Target, a ThiF family adenylyltransferase (possibly a single domain of it): MESYIQGHKVAINALDFSTDIPLVFDRICQKHNIMVLHPYNLGWGGLVTVIAPDSLSLDSLIKPNEEFNEIKIVKYFSNYLKFWGHPQKWIDEILEEYCNEKEKLSPPQLSVGSWIVAGMCTHLLFKIATKREIKKFPEFYFSSINTD

Starting binder, a 125-residue nanobody: QVQLVESGGGLVQTGGSLRLSCAASGRTSSIYATGWFRQAPGKEREFVSSIFTYNDNTFYANSVKGRFTISRDNAKNTVYLQMNSLKAEDTAVYYCAAMAALTFGIDDEDEYDYWGQGTQVTVSS

Structure prediction before any mutation:
């Protein structure tokens, strides 16, 4: 894995969180001074967070002896938005559906969300390439026309 | 494992001040926030204040805002609660608590994984 990433300055991690491989990838990138963009297609919106060499990692969202999964990431973002006065009920509905009896399904990846996160990642790549300030995990970027 | 030990409680007159300390030991690298809760006799335990380890952002219950200040000494793995302008309603057992994972449920006691034994604060007129 390390030999694939040497000489690169930015990576995009869209790996499936069914295992810990995405967390291992992030740790290796941090060790090699590589920033990692994490896009999350939420259907009607998108989230992107940046794992930087000097930032917290997604491991911080897991208690000792807990299993990591993608729902913990989305739950963290929803609680963050709610805490700062920007609750997103439609995200809570996605989380509720995911946790119900059909919890094995991933959140829907609408083309709307895909275009939103693609635009956000492109903008972030520009900011990183031009050495502008960016938010790093545990902060994140969020965009949706849905505002309630 | 993380152990939390509170100190600095005691008896103080209305309008007085106390400084509580919460010393953490053990695997302190897994602490993402430290907070204070309090429980008055016959009442439910309530949130007082918290501080995040990663950026030192602080949060306060409305009842203590402006009177209490939370701070952290990273070198000593210790969190302090400076309590000024104390009132009778501040009388309680004060508990230190810590989060084992990052979350924004800062006022929810269920989000805190490690707890101290508590220290009594009594405010008399």
């Amino acid at each position: 894995m390390e030999s694939y990433i040497q000489g690169h300055k930015v990576a995009i991690n869209a790996l499936d969180f069914s295992t810990d491989i995405p967390l291992v990838f992030d740790r290796i990138c941090q060790k090699h001074n590589i920033m990692v963009l994490h896009p999350y297609n939420l259907g009607w919106g998108g989230l992107v967070t940046v794992i930087a060499p000097d930032s917290l990692s997604l491991d911080s969202l897991i208690k000792p002896n807990e299993e990591f999964n993608e729902i913990k990431i989305v739950k963290y973002f929803s609680n963050y938005l709610k805490f700062w006065g920007h609750p997103q009920k439609w995200i809570d509905e996605i989380l509720e559906e995911y946790c119900n009896e059909k919890e094995k399904l991933s959140p829907p990846q609408l083309s709307v969300g895909s275009w939103i996160v693609a635009g956000m990642c492109t903008h972030l790549l520009f900011k990183i390439a031009t050495k502008r300030e960016i938010k790093k995990f545990p902060e994140f970027y969020f965009s949706s026309i849905n505002t309630d | 494992q993380v152990q939390l030990v509170e100190s600095g409680g005691g008896l103080v007159q209305t309008g007085g001040s106390l400084r509580l300390s919460c010393a953490a030991s053990g695997r302190t690298s897994s602490i993402y926030a430290t907070g204070w809760f309090r429980q008055a006799p016959g009442k439910e335990r309530e949130f007082v204040s918290s501080i995040f380890t990663y950026n030192d952002n602080t949060f306060y219950a409305n009842s203590v805002k402006g009177r209490f200040t939370i701070s952290r000494d990273n070198a000593k793995n210790t969190v302090y609660l400076q309590m000024n302008s104390l009132k009778a309603e501040d009388t309680a057992v004060y508990y230190c608590a810590a989060m084992a994972a990052l979350t924004f449920g800062i006022d929810d006691e269920d989000e805190y994984d490690y707890w101290g034994q508590g220290t009594q604060v009594t405010v008399s007129s």

The site on the target combined helical residues (Asp59, Ser60, Leu61, Tyr76, Asn79, Tyr80, Phe83 and Trp84) with loop residues (Leu56, Ile62, Lys63, Pro64 and Pro138). The nanobody approached it mainly through CDR3, with help from Tyr32 in CDR1 and Tyr54 and Phe59 in CDR2. Residues are numbered sequentially along each chain, without an antibody numbering scheme.

All structures and binding effects described here were computed, and none was measured. Each step made one or two substitutions in the template, meaning the best design up to that point, and was compared with it.

## Step 1: p.Thr103Ser

The binder's Thr103, in CDR3, only grazed the target's Asn79. Replacing it with serine kept the hydroxyl and removed a methyl group. This was predicted to improve binding, and the variant became the template.

Ser103 had no steady contact with the target. Elsewhere, the binder's Phe59 lost touch with Trp84 and its Leu102 with Leu61, so the contacts did not explain the gain. An unbranched side chain may have let the loop settle more comfortably.

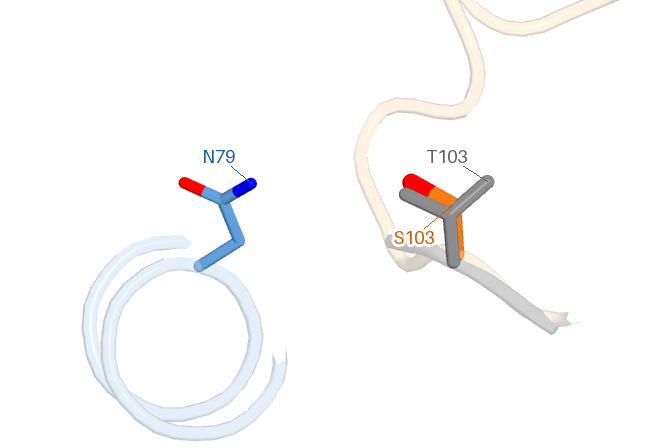
The p.Thr103Ser substitution near Asn79, with the old side chain in gray, the new one in orange and the target in blue. These views use one predicted model apiece and draw its polar contacts as dashes; the text follows the consensus of the predictions, so the two can differ.

## Step 2: p.Phe104Val/p.Ile106Gln

In CDR3, Phe104 lay against an aromatic patch formed by the target's Tyr76, Tyr80, Phe83 and Trp84, while Ile106 rested on Phe83. With valine and glutamine in their places, the design was expected to be a weaker binder, and the template stayed.

Val104 touched Tyr76, Asn79, Tyr80 and Phe83 but not Trp84. Gln106 still met Phe83, and the binder's Leu102 regained Leu61. Both substitutions offered less hydrophobic surface to the target's rings, so either could have caused the loss.

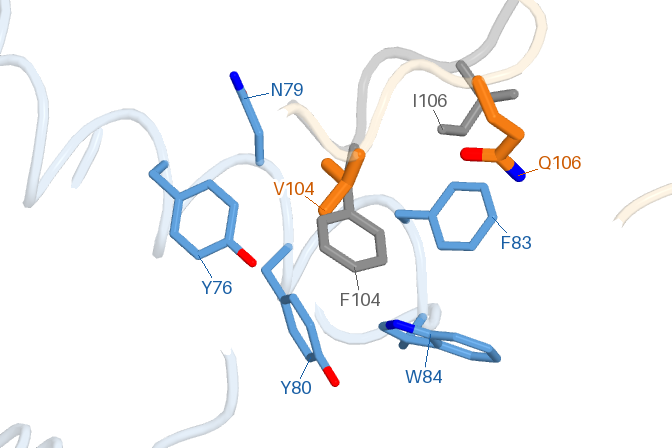
The p.Phe104Val/p.Ile106Gln pair beside the target's Tyr76, Asn79, Tyr80, Phe83 and Trp84.

## Step 3: p.Tyr54Phe/p.Gly105Asp

Tyr54 in CDR2 sat against the target's Leu56 and Pro138, whereas Gly105 in CDR3 had no lasting contact. Removing the tyrosine's hydroxyl and replacing the glycine with aspartate was predicted to impair binding. The pair was dropped.

Phe54 kept the same partners, Asp105 touched and hydrogen-bonded to the target's Asn79, and the binder's Leu102 again reached Leu61. On contacts alone this looked like progress. The new charge or the missing hydroxyl might have carried a cost, but this step could not separate them.

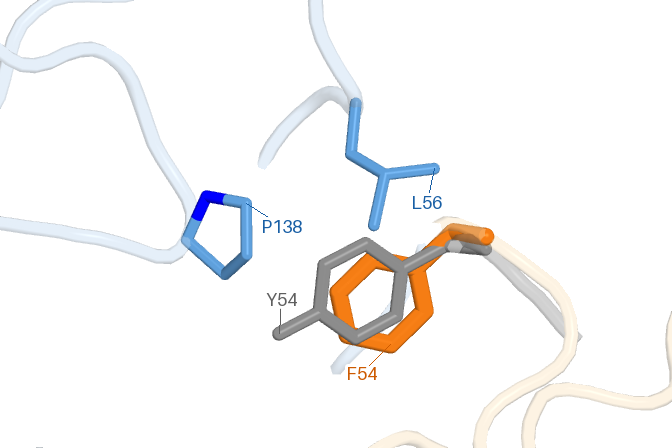
The p.Tyr54Phe substitution beside the target's Leu56 and Pro138.

## Step 4: p.Leu102Ile

The CDR3 residue Leu102 nestled among the target's Ser60, Tyr76 and Pro138, and its backbone formed a hydrogen bond with the backbone of Ser60. Its isomer isoleucine gave what was expected to be a weaker binder, so leucine stayed.

Ile102 preserved those interactions and added Leu61. Around it, the binder's Tyr32 picked up Leu56, and the target's Trp84 exchanged contact with Phe104 for contact with Phe59. Isoleucine branches closer to the backbone than leucine does, which may have forced a less favorable fit despite the identical size.

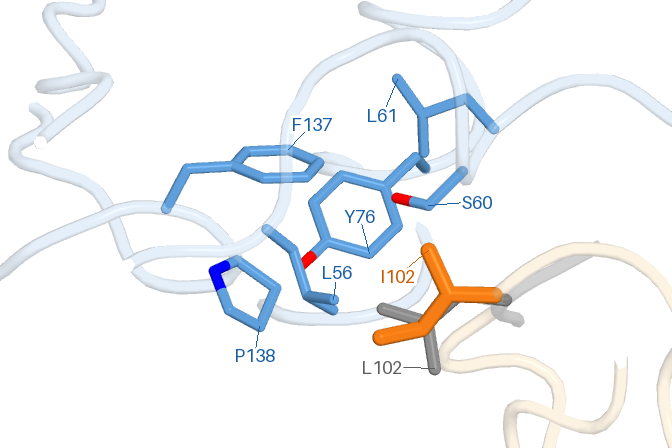
The p.Leu102Ile substitution among the target's Leu56, Ser60, Leu61, Tyr76, Phe137 and Pro138.

## Step 5: p.Tyr54Phe

Here the binder's Tyr54, which leaned on the target's Leu56 and Pro138, became phenylalanine with no accompanying substitution. Predicted binding was essentially unchanged, and the template kept its tyrosine.

Phe54 met the same residues, suggesting that the ring did the work and the hydroxyl added little. This also made Asp105 the likely cause of the loss in step 3.

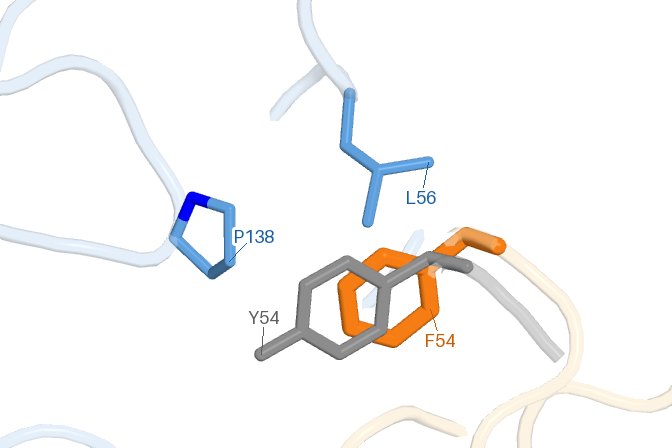
The lone p.Tyr54Phe substitution, with the target's Leu56 and Pro138.

## Step 6: p.Gly105Ala

Alanine added a methyl group at the binder's Gly105, which had no steady partner on the target. The result was expected to be a stronger binder and took over as the template.

Ala105 rested against the target's Asn79. The methyl probably filled a small gap without bringing in a charge. Since alanine allows fewer backbone conformations than glycine, it may also have steadied CDR3.

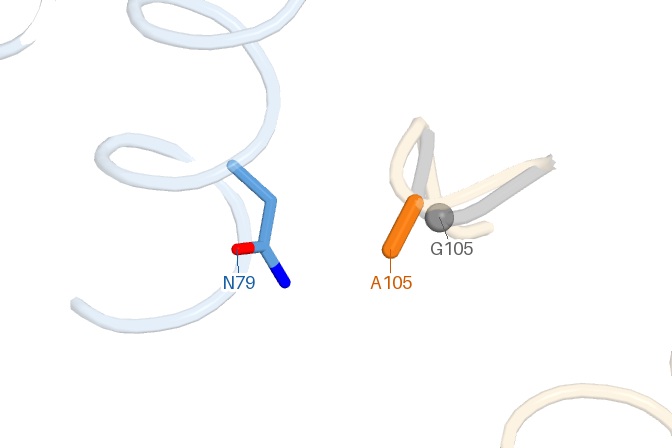
The p.Gly105Ala substitution next to the target's Asn79.

## Step 7: p.Ala105Asp

The binder's Ala105, in contact with the target's Asn79, was exchanged for aspartate. The substitution was predicted to impair binding, and alanine was retained.

As in step 3, Asp105 touched Asn79 and formed a hydrogen bond to it. A carboxylate must shed water to enter an interface, and a bond to a neutral amide may not have repaid that cost. Aspartate had now compared poorly with both glycine and alanine.

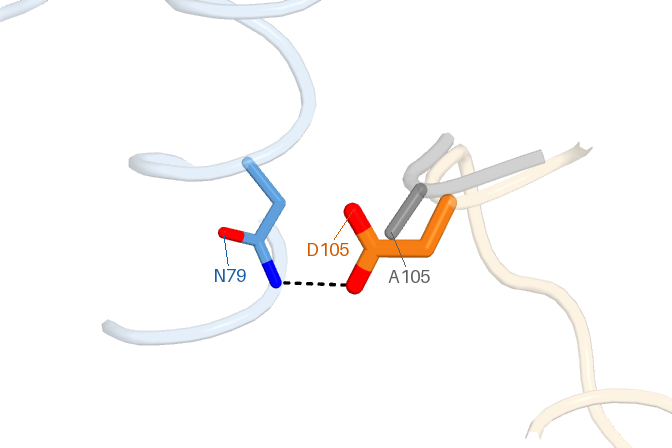
The p.Ala105Asp substitution next to the target's Asn79.

## Step 8: p.Phe104Leu

Leucine replaced the binder's Phe104, whose ring spanned the target's Tyr76, Tyr80, Phe83 and Trp84. This design was expected to be a much weaker binder and was set aside.

Leu104 held on to Tyr80 alone. The binder's Leu102 gained contacts with Leu61 and Phe137, but these evidently did not compensate. Hydrophobicity seemed insufficient at position 104, where a broad, flat ring probably suited the target's aromatic patch better than an aliphatic chain.

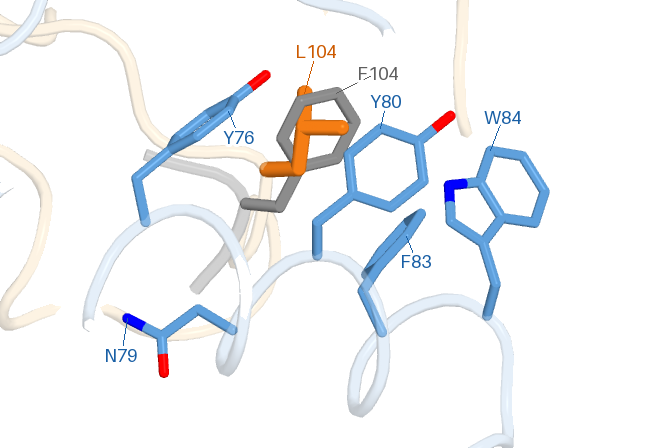
The p.Phe104Leu substitution facing the target's Tyr76, Asn79, Tyr80, Phe83 and Trp84.

## Step 9: p.Tyr32Thr/p.Ala101His

Tyr32 in CDR1 touched the target's Ser60, and Ala101 in CDR3 was tucked against Leu61, Ile62 and Lys63. Shrinking the first to threonine while enlarging the second to histidine was predicted to impair binding severely. Neither was carried forward.

Thr32 only brushed Leu56, and His101 kept just Lys63. The binder's Asp113 lost its contact and salt bridge with Lys63, and Phe104 lost Trp84, although Asn57 reached Trp84 and Leu102 reached Leu61 and Phe137. Histidine may have been too bulky for the alanine's space, but removing the tyrosine ring could also have contributed.

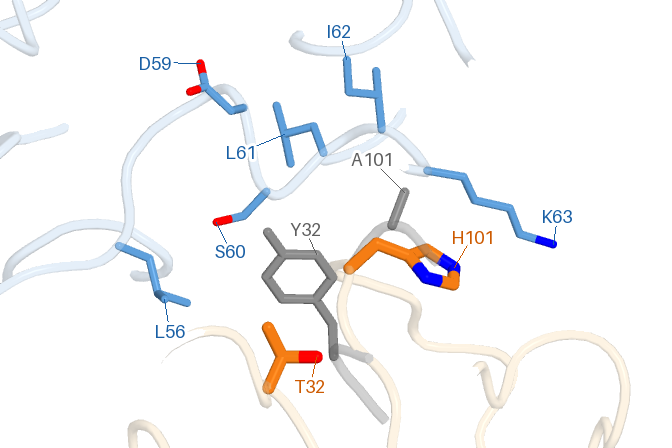
The p.Tyr32Thr/p.Ala101His pair near the target's Leu56 and the stretch from Asp59 to Lys63.

## Step 10: p.Tyr32Thr/p.Leu102Phe

This time threonine at the binder's Tyr32 was paired with phenylalanine at Leu102. Both original residues touched the target's Ser60, and the leucine also met Tyr76 and Pro138. A far weaker binder was expected from this combination, which left the template in place.

Phe102 kept the leucine's partners and backbone hydrogen bond, but Thr32 scarcely reached Ser60 and the binder's Ala101 slipped away from Leu61. The larger ring might have displaced its neighbor. Because p.Tyr32Thr appeared in both this step and the previous one, it was also a suspect, though it was never tested alone.

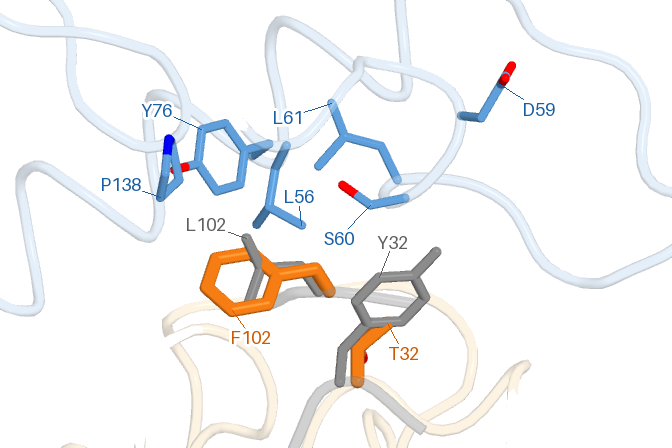
The p.Tyr32Thr/p.Leu102Phe pair with the target's Leu56, Asp59, Ser60, Leu61, Tyr76 and Pro138.

## Step 11: p.Thr58Ala/p.Asp107Glu

Neither Thr58 in CDR2 nor Asp107 in CDR3 made steady contact with the target. They became alanine and glutamate, respectively. Together the substitutions were predicted to improve binding, and both entered the template.

The new residues had no steady contacts either, and the binder's Phe104 lost touch with Trp84. The contacts therefore offered no explanation. An indirect effect on loop shape was possible, and neither substitution could be credited individually.

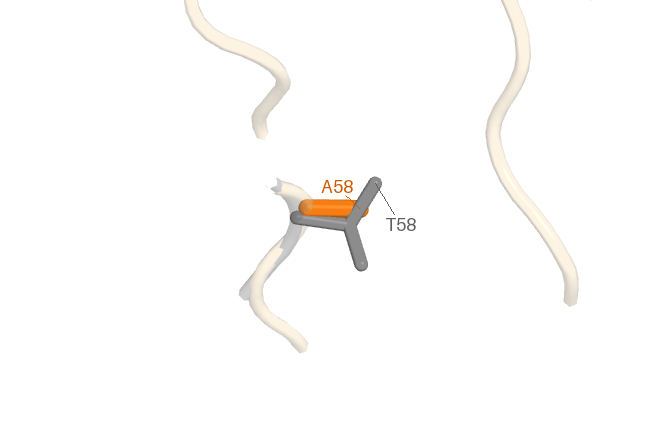
The p.Thr58Ala substitution, with no target residue close enough to be drawn.

## Step 12: p.Leu102Gln

Glutamine put a polar amide at the binder's Leu102, which lay against the target's Ser60, Tyr76 and Pro138. Binding was predicted to be greatly impaired, and the variant was discarded.

Gln102 retained the backbone hydrogen bond and touched Leu56, Ser60, Leu61 and Pro138, but lost Tyr76. The binder's Tyr32 also gained Leu56. The amide was probably poorly satisfied in these largely nonpolar surroundings.

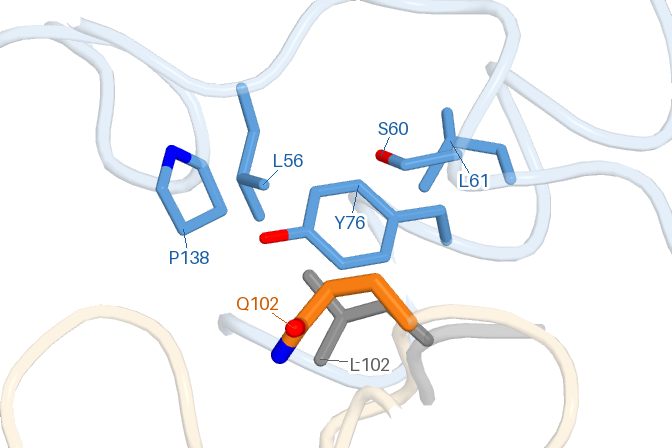
The p.Leu102Gln substitution among the target's Leu56, Ser60, Leu61, Tyr76 and Pro138.

## Step 13: p.Leu102Lys

The same binder leucine, between the target's Ser60, Tyr76 and Pro138, was changed to positively charged lysine. This variant was expected to be a much weaker binder, so the template did not change.

The modelled complex was too uncertain for new contacts to be described. Burying a charge at a mostly hydrophobic spot would plausibly have been costly. Taken with the isoleucine and glutamine results, this suggested that both shape and nonpolar character mattered here.

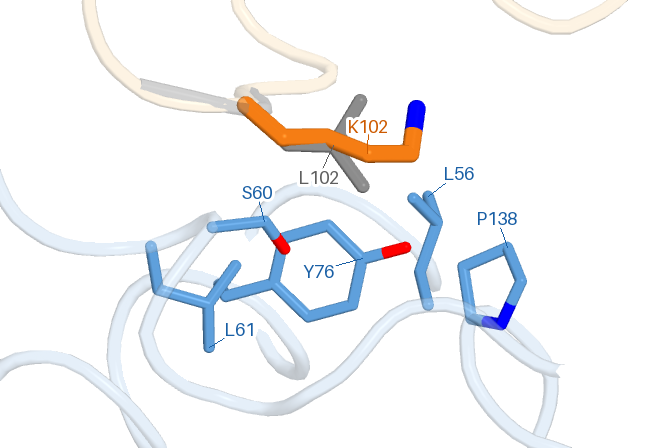
The p.Leu102Lys substitution, drawn with the target's Leu56, Ser60, Leu61, Tyr76 and Pro138.

## Step 14: p.Tyr54Ile/p.Phe104Ile

Isoleucine replaced two binder aromatics: Tyr54, against the target's Leu56 and Pro138, and Phe104, now against Tyr76, Tyr80 and Phe83. The pair was predicted to impair binding sharply and was not kept.

Ile54 had the same partners as the tyrosine. Ile104 traded Tyr76 for Asn79, while the binder's Ala105 lost Asn79. Tyr32 gained Leu56, and Leu102 gained Leu61 and Phe137. Losing the ring at 104 was a likely contributor, given step 8, but a cost at 54 could not be excluded.

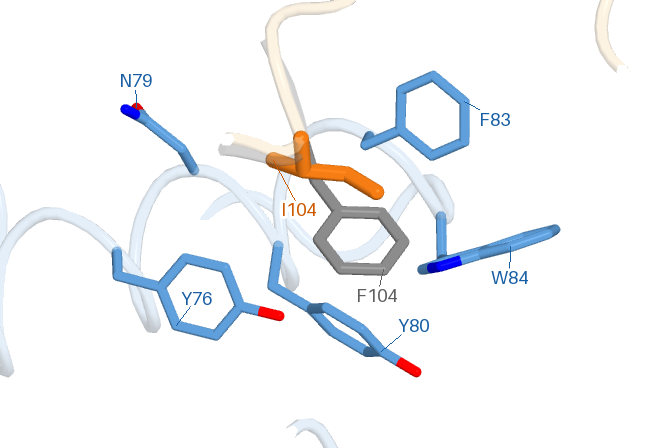
The p.Phe104Ile substitution facing the target's Tyr76, Asn79, Tyr80, Phe83 and Trp84.

## Step 15: p.Asp113Glu

Asp113 in CDR3 lay against the target's Lys63 and formed a salt bridge with it. Lengthening it to glutamate made no appreciable difference to predicted binding, and aspartate remained.

Glu113 kept the salt bridge, though not the close packing. The flexible lysine could probably accommodate either acid.

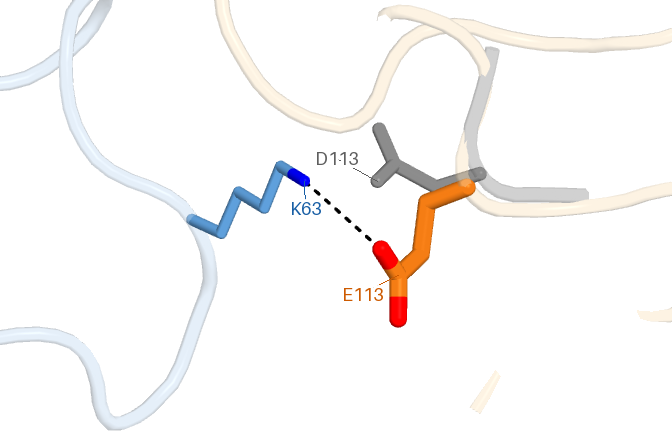
The p.Asp113Glu substitution beside the target's Lys63.

## The final design

The best design overall came from step 11 and carried p.Thr58Ala/p.Thr103Ser/p.Gly105Ala/p.Asp107Glu. It was expected to be a much stronger binder than the starting nanobody, and its interface was modelled with confidence.

Final sequence: QVQLVESGGGLVQTGGSLRLSCAASGRTSSIYATGWFRQAPGKEREFVSSIFTYNDNAFYANSVKGRFTISRDNAKNTVYLQMNSLKAEDTAVYYCAAMAALSFAIEDEDEYDYWGQGTQVTVSS

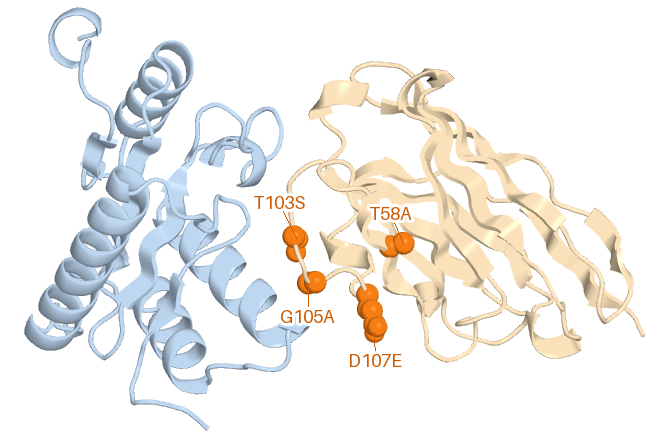
The final complex, with the target in pale blue, the binder in pale orange and the side chains that differ from the start as orange spheres.

## What this target wants

The predictions favored an interface built on two hydrophobic CDR3 residues. Leucine suited position 102, against the target's Ser60, Tyr76 and Pro138, with its backbone bonded to Ser60. Phenylalanine suited position 104, against Tyr76, Tyr80 and Phe83. Small residues were preferred nearby: serine at 103 and alanine at 105, facing Asn79. The binder's Ala58 and Glu107 were favored as a pair, for reasons that remained unclear.

Around this core, either tyrosine or phenylalanine served at 54 against the target's Leu56 and Pro138, and either acid served at 113 opposite Lys63. The final model also placed the binder's Tyr32 on Ser60, Ala101 on Leu61, Ile62 and Lys63, and Ile106 on Phe83. These three were changed only in pairs, so the case for keeping them was less direct. Phe59, on Phe83 and Trp84, and Ala100, on Lys63, were never varied.

The predictions argued against isoleucine, glutamine or lysine at 102, an aliphatic replacement for the ring at 104, and aspartate at 105, even though it formed an extra hydrogen bond.